Engineer: The surface our minibinder covers is a strand of an SCP-like extracellular protein, with its neighboring loops and helices.

The target: MKTGYSDRTDQEFLTSMVDSINQHRAKHGVPPVVLDQQLVDYAKSRAEHVADKGALVHDGTGGYGENLYSSSSSEPVQGPATAASDAWYAEIKYYNYETFASNDPKKAIGHFTQLVWKDSTKIGAGRVCGSADNTWHDTYIAVNFSSAGNMSGAYKDNVLPPAQ

The starting binder: QEANLEDLYYLIVQTSARNGDQTEEETEEERRRNTSATLIVRRKGEEVVEVFDFDPSDEYVRLNDGSIIRLKDLRPLQ

Backbone model:
Amino acid sequence: MKTGYSDRTDQEFLTSMVDSINQHRAKHGVPPVVLDQQLVDYAKSRAEHVADKGALVHDGTGGYGENLYSSSSSEPVQGPATAASDAWYAEIKYYNYETFASNDPKKAIGHFTQLVWKDSTKIGAGRVCGSADNTWHDTYIAVNFSSAGNMSGAYKDNVLPPAQ
Amino acid sequence: QEANLEDLYYLIVQTSARNGDQTEEETEEERRRNTSATLIVRRKGEEVVEVFDFDPSDEYVRLNDGSIIRLKDLRPLQ
């Protein structure tokens, strides 16, 4: 772990992440995910890795689904779980349920689709926070999903519209 | 009409999601397509928050009062 950064994956963070993701999933009528300790250990290592690189790269070898988040704040804050989960879910406004793609080719939708992916049943999460210079205060969050979502050909069955 | 960054609190948010079919490391072009970036700004002494989605290749973001923030003047994007 690079100087000035540390693991910030505590019980409050894990509980908040599971609760937030499951609130979003419930809106789509899909089963809740459960926390899996092996995935927590993996996601903590992923958060450390992307923090060390300073880049959100999907270079893990575990074959899990993965949503990554980073923030850099002028204020000394640690990003909460809901900052990540809500940012990921907000992509719902671009998702087209007929084409299984974004309505705007410049807008990603893969964080949303992974969050609500029906066949993803387990998650792990990790958070690293720190500052290299005490001017910018960084948060890196990784969430890993099993089974992996965002599989070609499976969007219709796994990304259900929200309940009306 | 550049904004004075010292008058602002700001937060840069980036996200990236994995394609489940991916079997090779992402290209740089794929990484850009699979990420999003958001600037969140509040002027010191004010309560109003402004939220802007932006493309890292853009030159600037225009704030609600018409002033601009040049992306080169922010912390380098990840």

Analyst: The binder's first strand pairs with that target strand through backbone hydrogen bonds. All structures and binding effects here come from computation, not measurement.

Engineer: True or false: Y to R at binder position 9 weakens predicted binding.

Analyst: False; predicted binding barely shifts. Either side chain rests against target E75, and arginine forms no salt bridge here.

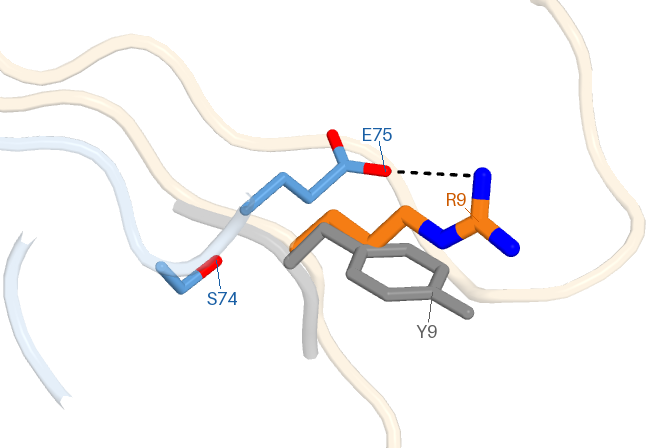
Y to R at position 9, old side chain gray and new orange, with target S74 and E75 in blue. Only one of the repeated predictions is pictured each time, with dashes for its possible hydrogen bonds; some don't hold up in repeat predictions, and the text doesn't count them.

Engineer: Is modelled binding preserved with V to L at position 13, S to F at 16, A to N at 17 and D to T at 21?

Analyst: No, predicted binding falls sharply, with no reliable placement of the binder. Its S16 fits against target L56 and H58, where phenylalanine may be too bulky.

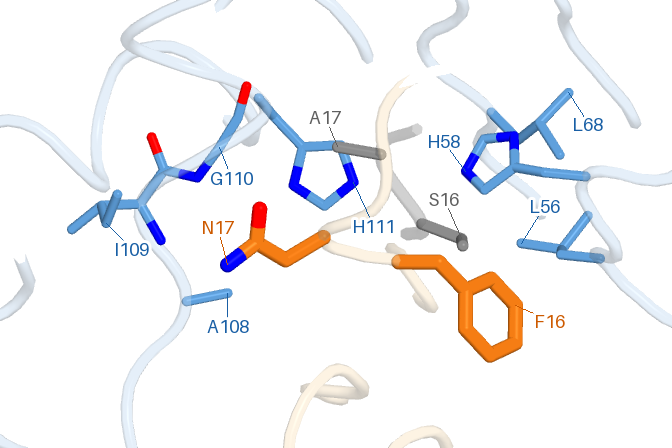
S to F at 16 and A to N at 17, near target H58 and H111.

Engineer: Is weaker binding expected from T to Q at position 15, S to W at 16, R to I at 18 and D to Y at 21?

Analyst: Yes, far weaker binding is predicted. The bound arrangement is uncertain, but replacing three small hydrogen-bonding side chains with larger ones plausibly spoils the fit.

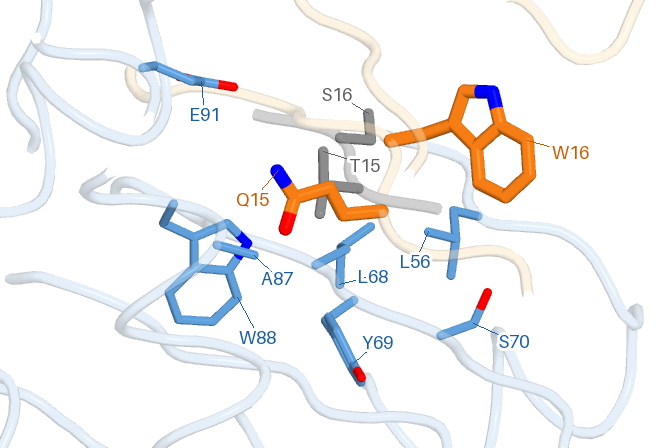
T to Q at 15 and S to W at 16, near target L56 and W88.

Engineer: True or false: S to D at position 16 with R to K at 75 weakens computed binding.

Analyst: True, as modelled. Aspartate keeps serine's contacts, though burying a charge may be costly. In a binder loop, position 75 switches its salt bridge from target D138 to D133. Either could matter.

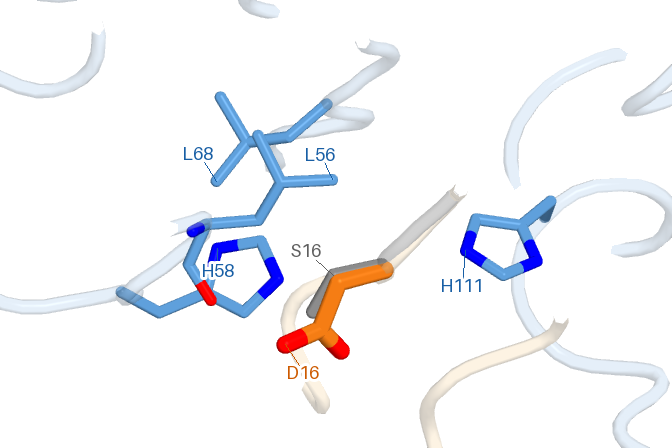
S to D at 16, near target L56 and H58.

Engineer: Does modelled binding survive S to Q at position 16, N to G at 19, R to H at 42 and D to Y at 53?

Analyst: It is predicted to drop, and no dependable pose emerges. Crowding at binder position 16 or losing the salt bridge from position 53 to target K107 might contribute.

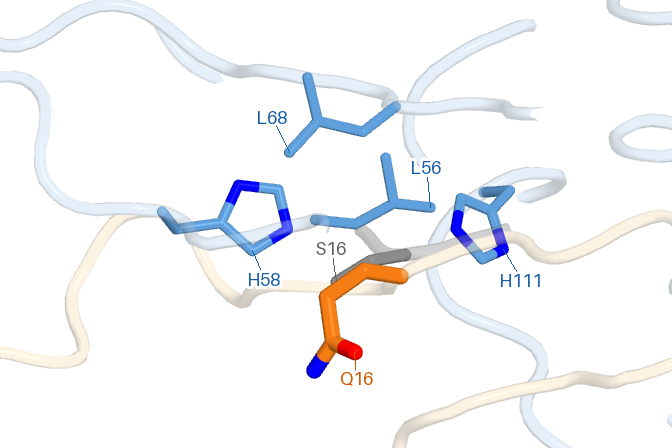
S to Q at 16, near target H58 and H111.

Engineer: Is the variant with L to N at position 11 expected to bind less well?

Analyst: No, comparable binding is expected. Asparagine trades packing against target S71 for a hydrogen bond to the S72 backbone, apparently an even exchange.

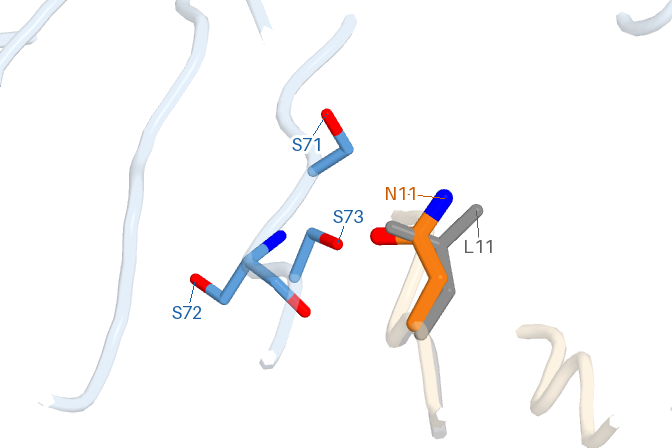
L to N at 11, beside target S71, S72 and S73.

Engineer: True or false: computed binding weakens with T to F at position 15, Q to G at 22, S to H at 36 and R to N at 42.

Analyst: True, in the prediction. Phenylalanine reaches target Y69 and A87 but lacks the hydroxyl that bonds to H111, and binder D21 loses its hydrogen bonds to target S152. The added packing may not compensate.

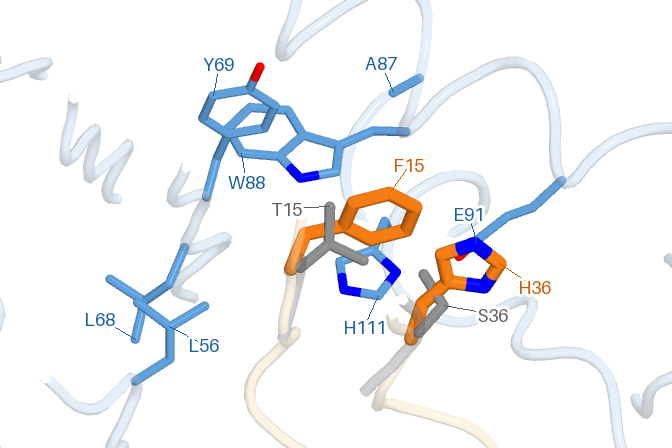
T to F at 15 and S to H at 36, near target W88 and H111.

Engineer: Is modelled binding preserved with A to V at position 17?

Analyst: Preserved and greatly improved, by prediction, so this variant replaces the start as the working design. Valine keeps the backbone bonds to target H58 and H111, and its extra methyl groups probably fill the space against G110 and H111 better.

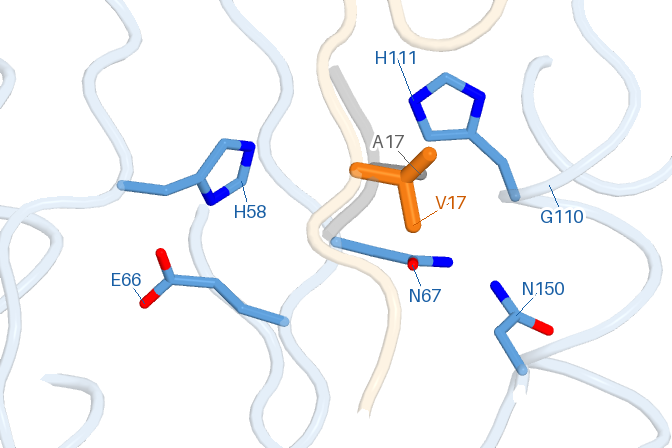
A to V at 17, near target G110 and H111.

Engineer: Would weaker binding be expected from Y to L at position 10, L to V at 11, Q to F at 14 and L to V at 74?

Analyst: No, better binding is predicted, and all four mutations carry forward. Binder V74 now packs against target W136, and binder R42 pairs with target E75. Valine and phenylalanine also suit strands, though no mutation is isolated.

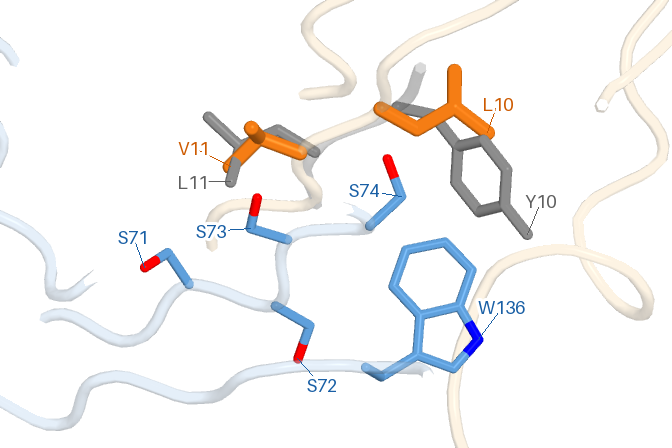
Y to L at 10 and L to V at 11, near target S73 and W136.

Engineer: True or false: Y to R at position 9, R to L at 18, G to W at 20 and T to Y at 35 weaken the working design's modelled binding.

Analyst: True, predicted binding weakens, despite a new salt bridge to target E75. Leucine loses arginine's hydrogen bond to the target's Y64 backbone, and binder N19 lets go of target N150, perhaps because tryptophan strains the binder's loop.

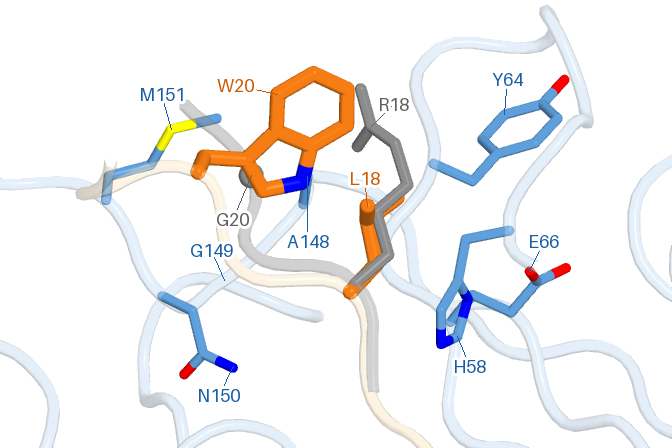
R to L at 18 and G to W at 20, near target Y64 and N150.

Engineer: Is predicted binding preserved with V to L at position 11 and F to Q at 14?

Analyst: No, computed binding is reduced. Contact with target S73 and backbone pairing with S70 both persist, so the contacts don't explain it.

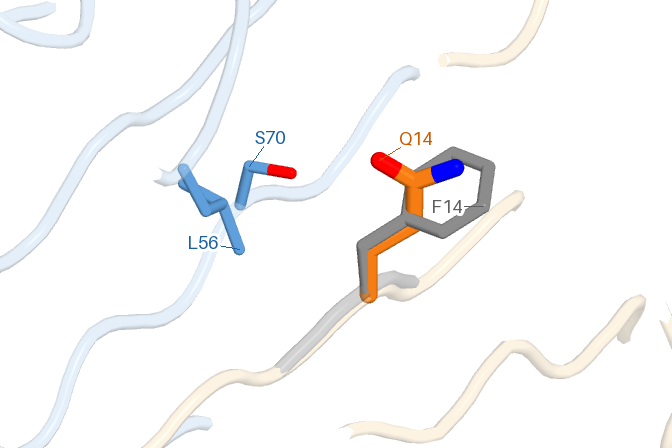
F to Q at 14, near target L56 and S70.

Engineer: Would Y to D at position 9 with V to L at 11 be expected to bind less well?

Analyst: No, similar binding is expected. Aspartate sits near the like-charged target E75, while leucine adds contact with S71. This hints that losing binder F14 causes the previous drop, unless aspartate offsets a cost of leucine.

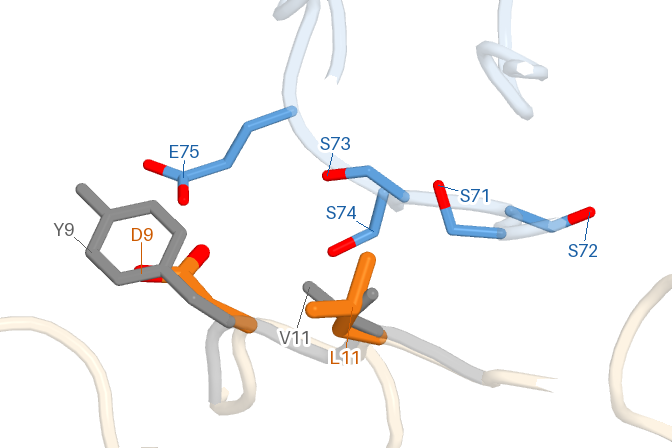
Y to D at 9 and V to L at 11, near target S71 and E75.

Engineer: True or false: Y to D at position 9 with V to L at 74 weakens computed binding.

Analyst: False, predicted binding strengthens, and both mutations join the working design. Binder I12 and P76 gain contact with target W136, which may outweigh any repulsion from E75.

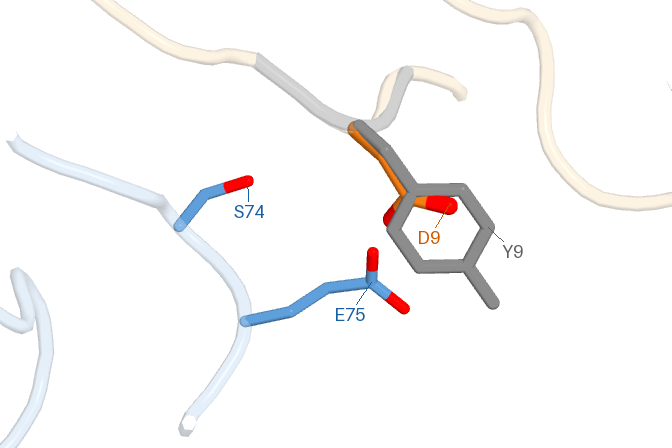
Y to D at 9, near target S74 and E75.

Engineer: Does modelled binding hold with I to H at position 12, V to N at 17, D to V at 21 and T to L at 35?

Analyst: No, it is predicted to be far weaker. Asparagine adds hydrogen bonds, but binder R18 loses its bonds to target Y64 and E66, and position 21 its bonds to target S152. The new bonds may not repay burying a polar group.

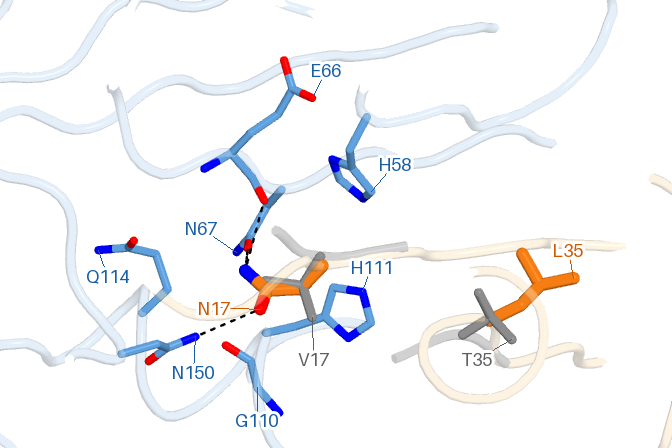
V to N at 17 and T to L at 35, near target N67, G110 and H111.

Engineer: Would a loss be expected from T to N at position 15, N to H at 19, L to V at 74 and R to I at 75?

Analyst: Yes, weaker binding is predicted. Hydrogen bonds form to target W88 and Y155, but the salt bridge to target D133 disappears, as does packing by binder P76, suggesting a looser loop.

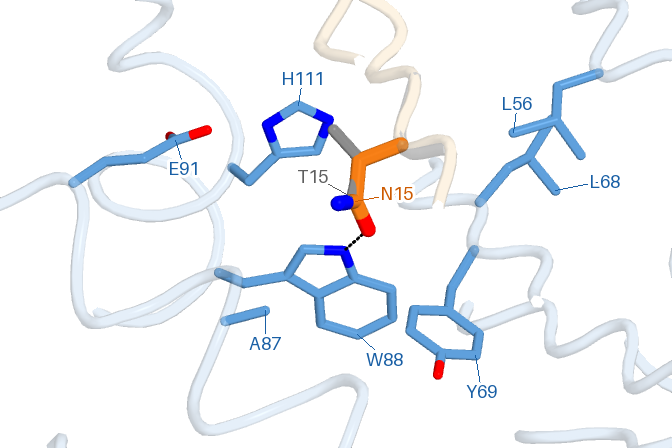
T to N at 15, near target W88 and H111.

Engineer: True or false: D to H at position 9 weakens predicted binding.

Analyst: False; modelled binding hardly moves, so D9 stays. Histidine replaces a like-charge contact with a hydrogen bond to target E75, suggesting that this pairing matters little.

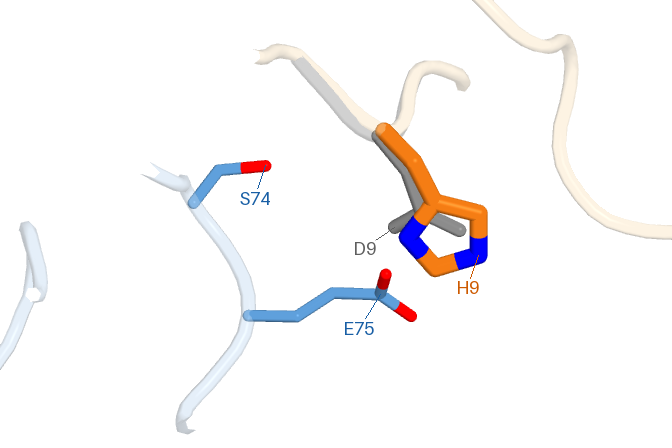
D to H at 9, near target S74 and E75.

Engineer: Which design ranks best overall?

Analyst: The working design with D9, L10, V11, F14 and V17, confidently placed and predicted to bind far better than the start: QEANLEDLDLVIVFTSVRNGDQTEEETEEERRRNTSATLIVRRKGEEVVEVFDFDPSDEYVRLNDGSIIRLKDLRPLQ

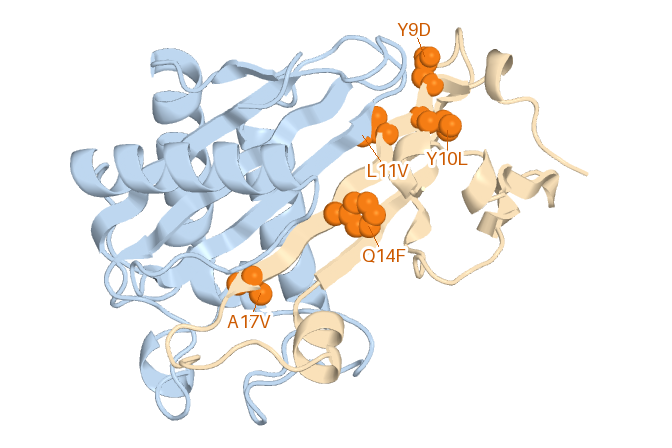
The final complex, target pale blue and binder pale orange, with side chains that differ from the start as orange spheres.

Engineer: What does this target want from a binder?

Analyst: The predictions favor a strand paired along target E66 to S74. The clearest preference is valine at binder position 17, compact and nonpolar against target G110 and H111. Combined mutations give softer support for small hydroxyl side chains at binder positions 15 and 16, phenylalanine at 14, and aliphatic residues at 10, 12 and 74 around target W136. They also favor keeping binder R18, G20 and D21 for hydrogen bonding and R75 for its salt bridge, while position 9 is tolerant.

The predictions disfavor bulk or negative charge at binder position 16, larger residues at 15, asparagine at 17 and tryptophan at 20, though each of these appears only alongside other mutations.